# A minibinder against a histidine phosphatase family protein

The starting design was a 68-residue minibinder that lay with its first helix across a histidine phosphatase family protein from an Alphaproteobacteria bacterium. All structures and binding changes described here were computed, not measured.

Target sequence: MVALYLLRHAKSSWDDPALDDHDRPLNNRGRRAADMIGAEMAKRRLKPDLVLCSTALRARETLDRILPHLGTVDISHERGLYLASRSRIVSRLKHIDDGIGRALVVGHEPGIGATAVALAGPDSDPEACRRMTAKYPTGALAVIDFPDIHWSDLRAGAGILKSFIVPKSLE

Starting design: DDDDDDDRDRDRDRAEDLAARRDAEDLSDLSDDIEDELDSGGASPGTLARLLYYYLILLANYQNSFSV

The two are predicted to dock like this:
Amino acid sequence: MVALYLLRHAKSSWDDPALDDHDRPLNNRGRRAADMIGAEMAKRRLKPDLVLCSTALRARETLDRILPHLGTVDISHERGLYLASRSRIVSRLKHIDDGIGRALVVGHEPGIGATAVALAGPDSDPEACRRMTAKYPTGALAVIDFPDIHWSDLRAGAGILKSFIVPKSLE
Amino acid sequence: DDDDDDDRDRDRDRAEDLAARRDAEDLSDLSDDIEDELDSGGASPGTLARLLYYYLILLANYQNSFSV
């Protein structure tokens, strides 16, 4: 059994138009939302063994706010996750070491939402699926379990979406 | 299965695809921020105006990218 946590980075700042997209930081609402999502992950005992994080500053800052809630975790900052497509994200997940039971991805829409939708299977929570399919907002977290398979066996519909948590629901 | 051939074609196509994915995410981010500013009773008129400015410019560029 493996578990996947798919987190879209929190709200980013549009205050400095001279910044490259890769270097846009979080805004104040984004920092607060990241803190709330981190606290919620701790409350629900959603502690990854591995984090795969986009190199974008807004993704790295989201992770930095979450990390105090997660304890010790291995982190890989990967350029290939910056604005990654669904295909790229799934390919990366299939190469996670079999010794890793729980992985967190911090990434970007539309790829991260498309990945979550593709992996969620028929035993998923129907209300969570409805909300996730409707909108994958900044700071949203999908919690997907994969019973009785390894990372290399990930395929469309193999997962069970257990929860879809958005910052607005935590206010 | 042969990642080497795919990688060469993907490098050029990925640069063009990356810009489109950046624009799509930026539109999504800006739309969320605009919605939140409106929901909070319009915190700063300057903030809302700047967000709308960027959104409309980016939307126009994004739509033109898919025009024939």
């Amino acid at each position: 059994m493996v578990a996947l946590y798919l987190l879209r980075h929190a709200k980013s700042s549009w205050d400095d138009p001279a910044l490259d997209d890769h270097d846009r930081p979080l805004n104040n609402r984004g920092r607060r939302a990241a803190d709330m999502i981190g606290a919620e992950m701790a409350k629900r005992r959603l502690k990854p063994d591995l984090v795969l994080c986009s190199t974008a500053l807004r993704a790295r800052e989201t992770l930095d706010r979450i990390l105090p809630h997660l304890g010790t975790v291995d982190i890989s900052h990967e350029r290939g996750l910056y604005l990654a497509s669904r295909s790229r994200i799934v390919s990366r997940l299939k190469h996670i070491d079999d010794g890793i039971g729980r992985a967190l991805v911090v990434g970007h829409e539309p790829g991260i939402g498309a990945t979550a939708v593709a992996l969620a299977g028929p035993d998923s929570d129907p209300e969570a699926c409805r909300r996730m399919t409707a909108k994958y907002p900044t700071g949203a977290l999908a919690v997907i379990d994969f019973p009785d398979i390894h990372w290399s066996d990930l395929r469309a519909g193999a997962g069970i979406l257990k929860s879809f948590i958005v910052p607005k629901s935590l206010e | 299965d042969d990642d080497d051939d795919d990688d060469r074609d993907r490098d050029r196509d990925r640069a063009e695809d990356l810009a489109a994915r950046r624009d799509a995410e930026d539109l999504s981010d800006l739309s969320d921020d605009i919605e939140d500013e409106l929901d909070s009773g319009g915190a700063s008129p300057g903030t809302l105006a700047r967000l709308l400015y960027y959104y409309l410019i980016l939307l126009a560029n994004y739509q033109n990218s898919f025009s024939v």

Acidic residues along helix 1 faced the target's R8, K11, R24, R58 and K135, while helix 2 rested against target W14. Each design was made from, and compared with, the best so far, called the current lead. Mutations always refer to the binder.

## Helix 1 and the target's basic surface

The first design carried D32E, at an aspartate that formed a salt bridge with target K135. For binding, the mutation was predicted to be beneficial, and it became the current lead. E32 paired with target R8 and K11, hydrogen-bonded to T138, and packed against K135 and P137. The extra methylene probably brought these partners within reach, outweighing salt bridges lost elsewhere.

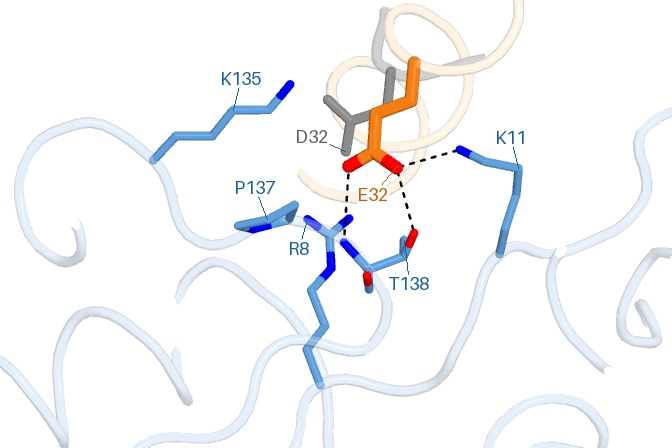
D32E near target R8, K11, K135, P137 and T138, with the old side chain gray, the new one orange and target residues blue. Dashes in these pictures mark polar contacts in a single prediction; a bond that most other predictions lack is treated as absent in the text.

E35R replaced a glutamate that also lay against target K135, forming a salt bridge. This design was predicted to bind more weakly than the current lead. R35 found no stable partner, and although binder E32 took over the salt bridge, a positive charge probably suited this basic patch poorly.

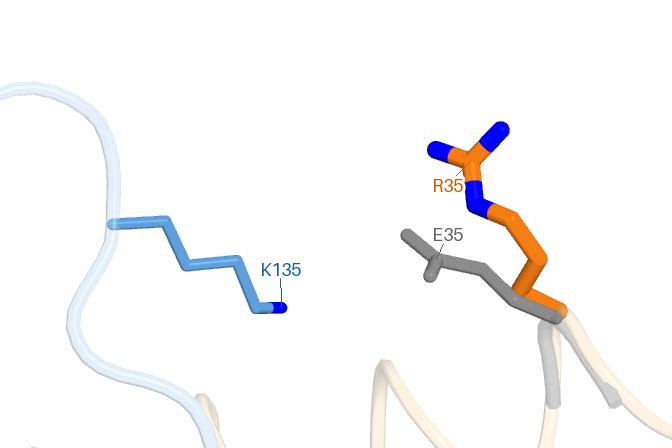
E35R near target K135.

R22D changed an arginine that packed against target D21 and L83. Of the two designs, the current lead was by far the better predicted binder. The variant could not be placed reliably. Aspartate may have both lost the long chain's packing and been repelled by target D21.

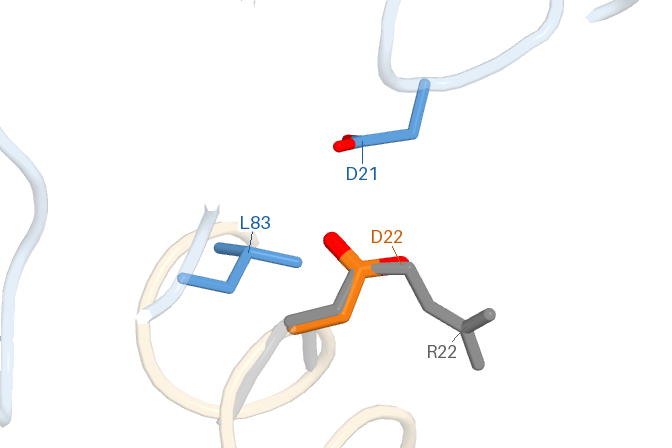
R22D near target D21 and L83.

The next design combined S28Q, D33E and L58M, at residues that had respectively hydrogen-bonded to target R8, paired with K11 and packed on W14. The mutations rendered the binder much less potent in the prediction. No dependable complex emerged, and the loss could not be assigned to any one change.

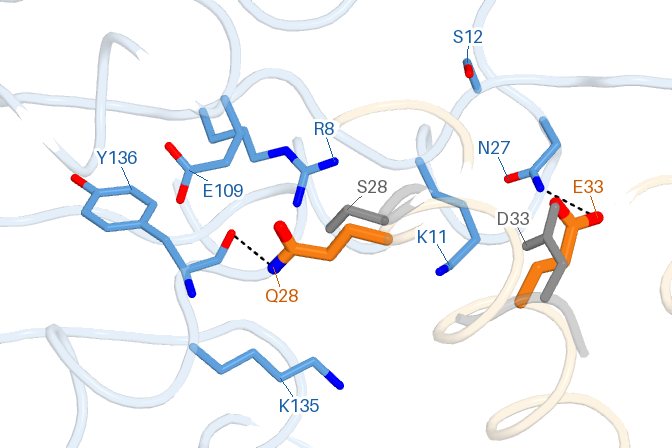
D33E and S28Q near target R8, K11, S12, N27 and K135.

L30I altered a leucine resting on target W14. The modeled complex suggested essentially unchanged binding, and the current lead was kept. Isoleucine packed on the same ring, and binder R50 gained a salt bridge with target D15. Either aliphatic shape apparently served.

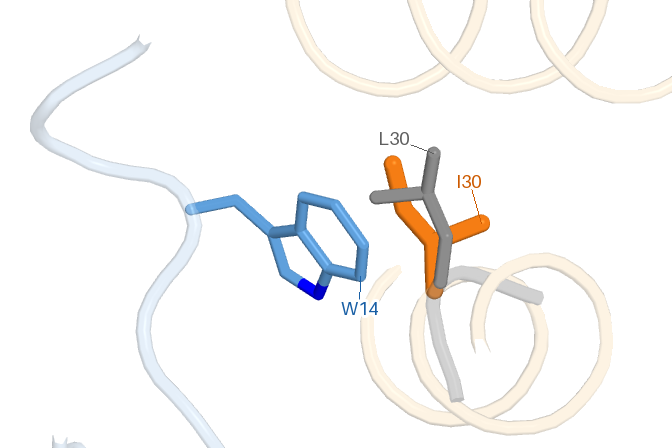
L30I near target W14.

## The pocket around target H9 and its rim

E25Q neutralized a glutamate that formed salt bridges with target R8 and R58 and hydrogen bonds with H9, H108 and the E109 backbone. The result was a large loss in predicted affinity, with the binding mode left uncertain. Because glutamine is nearly the same size, the missing charge was the likely cause.

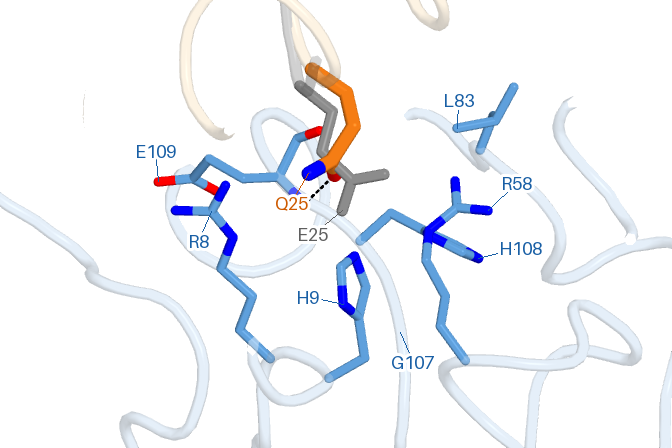
E25Q near target R8, H9, R58, H108 and E109.

R21W, R22Y and A24E came together. Binder R21 had hydrogen-bonded to the target's L83 backbone, R22 had packed on target D21 and L83, and A24 had grazed P110. For binding, the combination was predicted to be strongly detrimental, and it gave no convincing pose. Rigid rings may have fitted the rim poorly, though no mutation was isolated.

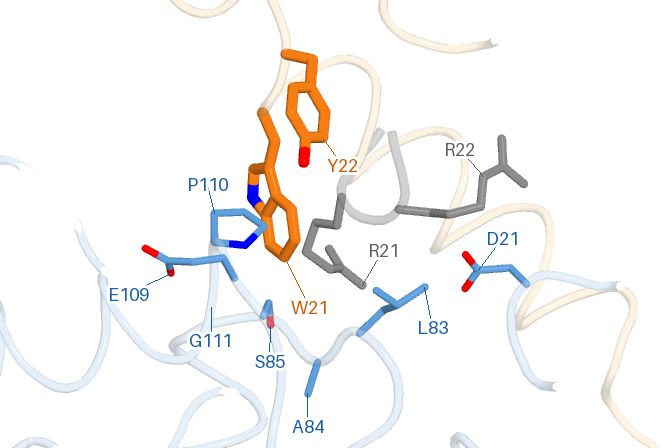
R21W and R22Y, overlaid on the earlier design's pose, near target D21, L83, S85 and P110.

R21Q changed only the arginine that bonded to the target's L83 backbone and packed on S85 and P110. This design was expected to bind more weakly than the current lead. Q21 retained just the P110 contact, and some distant contacts also loosened. Glutamine was probably too short to span the rim.

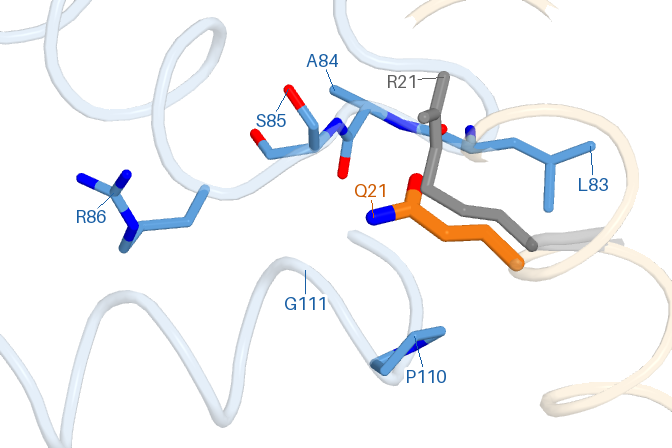
R21Q near target L83, S85 and P110.

E25D shortened the acid held among target R8, H9, R58 and H108. Of the two designs, the variant was the better predicted binder, and it became the current lead. D25 kept the same contacts. Binder D26 gained a salt bridge with target R58 and binder D36 engaged K11 and R29, while binder D29 lost target R24. The shorter side chain may have let the helix settle more favorably while preserving the charge.

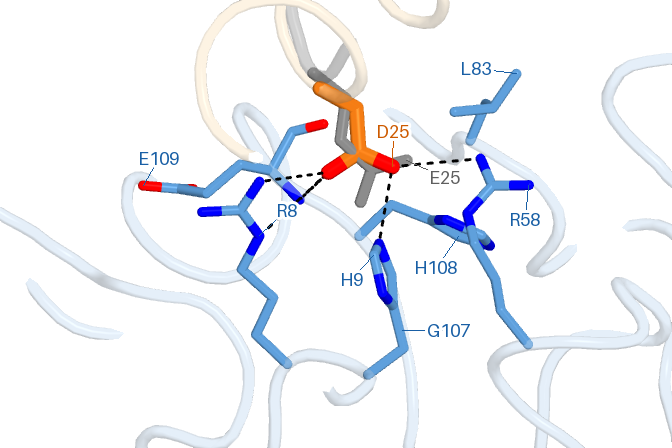
E25D near target R8, H9, R58, H108 and E109.

## The flanks of the pocket

R21I, R22M and D29W replaced the arginines beside target L83 and an aspartate that hydrogen-bonded to target S12 and packed on T138. They rendered the binder far less potent in the model, leaving its placement unresolved. Hydrophobic substitutes probably sacrificed useful polar contacts, but their separate effects were unknown.

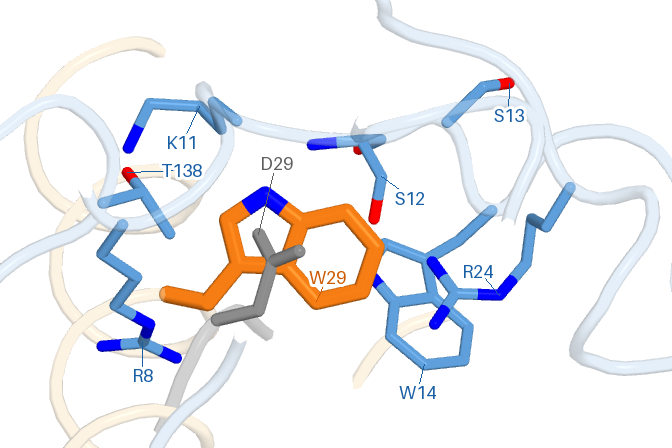
D29W, overlaid on the earlier design's pose, near target R8, S12, W14, R24 and T138.

D33Q removed the charge from a residue paired with target K11. The modeled complex suggested much looser binding. Q33 hydrogen-bonded to target N27 instead, the binder shifted, and binder R21 and D25 lost their contacts with target L83. In this background, the salt bridge may have helped keep the helix in register.

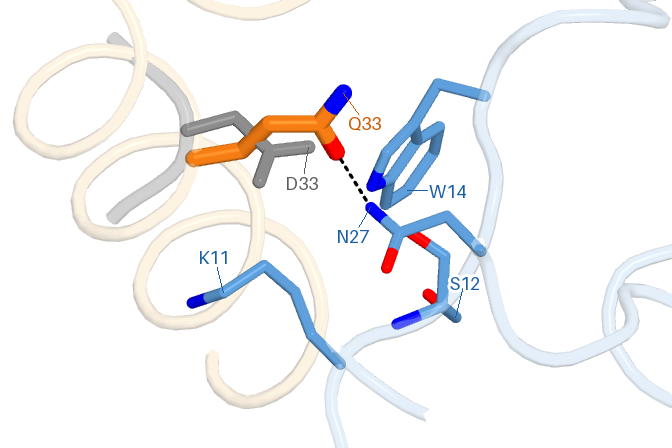
D33Q near target K11, S12, W14 and N27.

Another design carried D25K, D26H and R50K. Binder D25 had occupied the pocket, D26 had paired with target R24 and R58, and R50 with target D15. Predicted affinity fell sharply, and no reliable pose was found. A lysine facing the pocket's arginines was a plausible cause, consistent with E25Q, but was not tested alone.

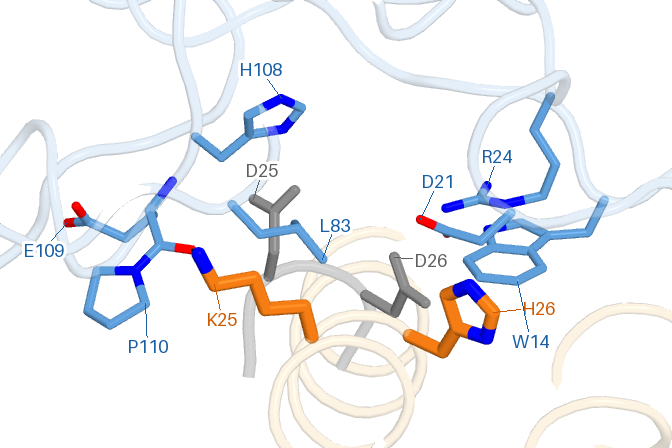
D25K and D26H near target W14, D21, R24, H108 and E109.

D26N, D33Q and S44D were then combined. Binder D26 had sat close to the like-charged target D21 while pairing with R24 and R58, D33 had paired with K11, and S44 had no lasting contact. For binding, the set was predicted to be beneficial, and all of it passed into the current lead.

N26 hydrogen-bonded to target D21 and R24 and still packed on W14. Q33 bonded to target N27 and the S12 backbone, D44 stayed clear of the target, and binder E32 switched its salt bridge from K11 to K135. Since D33Q alone had fared badly, its effect evidently depended on the accompanying mutations. Relief of repulsion by D26N was a plausible explanation, although S44D could not be excluded.

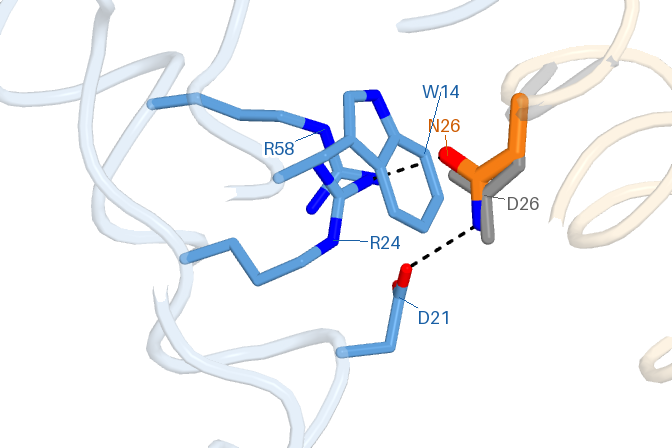
D26N near target W14, D21, R24 and R58.

## The loop, helix 2 and neighboring helix 1 contacts

G41K changed a loop glycine that made no persistent contact with the target. This design was predicted to bind about as strongly as the current lead and was not carried forward. The lysine also stayed out of contact, which probably explained its tolerance.

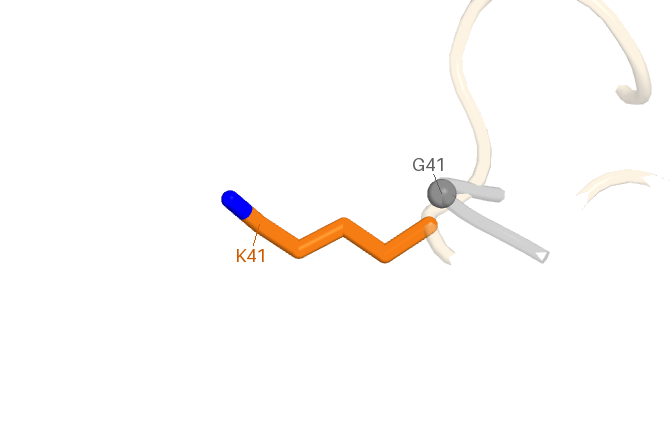
G41K, with no target residue close enough to be drawn.

S28V, E32D and L51F altered a serine hydrogen-bonded to target R8, the glutamate spanning R8, K135 and T138, and a leucine on W14. Of the two designs, the current lead was much the better predicted binder, and the variant's pose was uncertain. Reversing D32E and removing the serine hydroxyl could both have contributed, as could the bulkier phenylalanine.

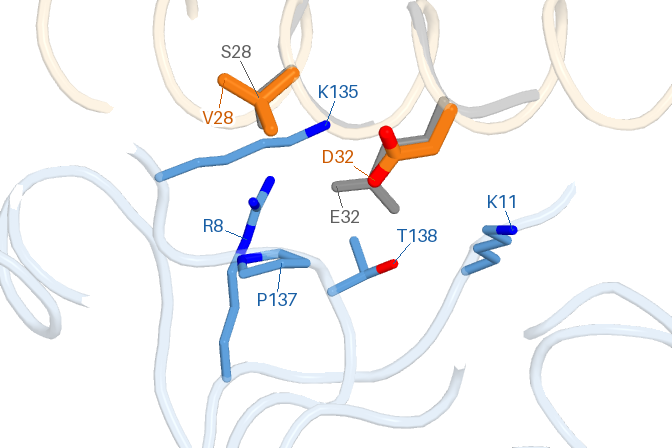
E32D and S28V, overlaid on the earlier design's pose, near target R8, K11, K135, P137 and T138.

D36Q, S40W and Y54L changed an aspartate paired with target K11 and R29, a serine at the edge of target R29, and a tyrosine packed on W14 and P17. They rendered the binder much less potent by computation, with no trustworthy placement. Lost charge, added bulk and reduced aromatic packing could not be told apart as causes.

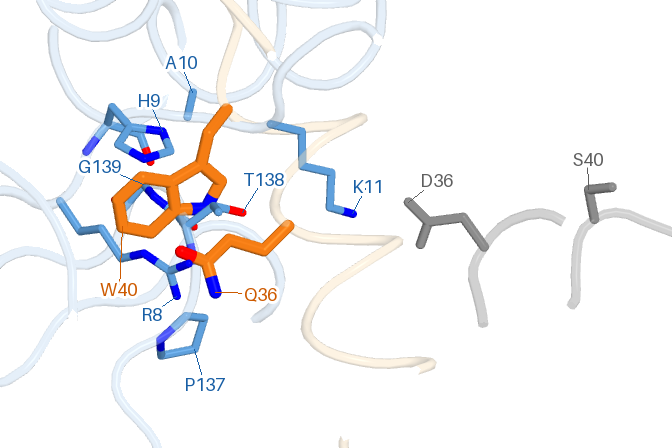
D36Q and S40W, overlaid on the earlier design's pose, near target R8, H9, K11, P137 and T138.

R21A, D29S and R50K replaced residues that had bonded to the target's L83 backbone, S12 and D15, respectively. The modeled complex suggested far looser binding. Each new side chain only brushed the target, and binder E32 and Y54 also lost some packing. Shorter residues probably weakened several supports at once.

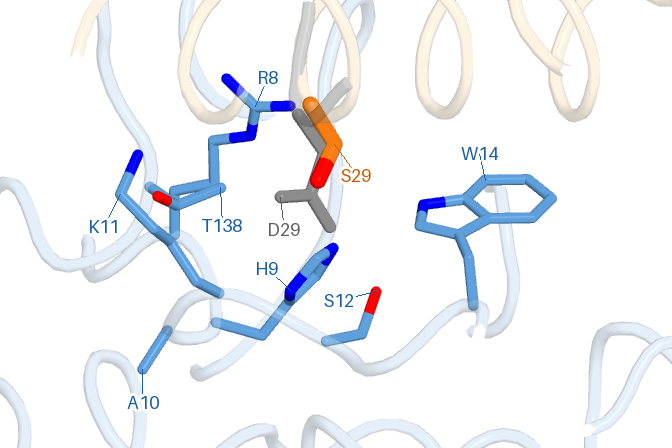
D29S near target R8, K11, S12, W14 and T138.

## What the predictions favor

The best design overall carried E25D, D26N, D32E, D33Q and S44D. It was predicted to bind far better than the starting design, with a confidently modeled interface.

Final design: DDDDDDDRDRDRDRAEDLAARRDADNLSDLSEQIEDELDSGGADPGTLARLLYYYLILLANYQNSFSV

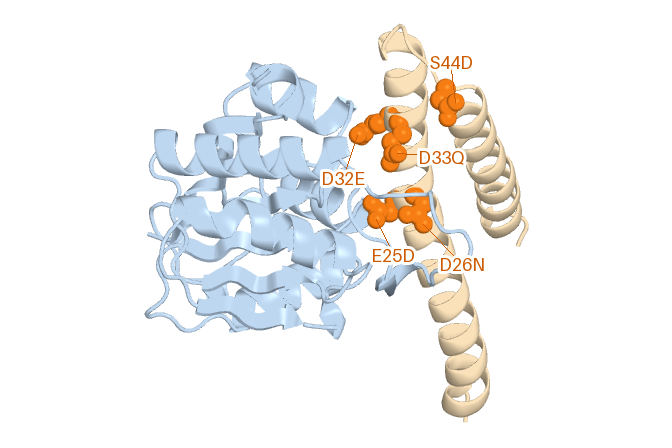
The final complex, with the target pale blue, the binder pale orange and side chains that differ from the start as orange spheres.

The predictions favored an acid at binder position 25, preferably aspartate, in the pocket formed by target R8, H9, R58 and H108. They preferred the longer glutamate at binder position 32, reaching target R8 and T138, and arginines at 21 and 22 beside target L83. Binder N26 and Q33 were favored as a set with D44, and Q33 was unfavorable alone.

Target W14 accepted leucine or isoleucine at binder position 30, with further packing from binder L51 and Y54. These helix 2 residues and the polar contacts of binder S28, D29, D36 and R50 were changed only in combinations, so the case for keeping each was less certain. The clearest things to avoid were removing the charge at binder position 25, shortening R21 to glutamine, placing aspartate at 22 beside target D21, and placing arginine at 35 near target K135.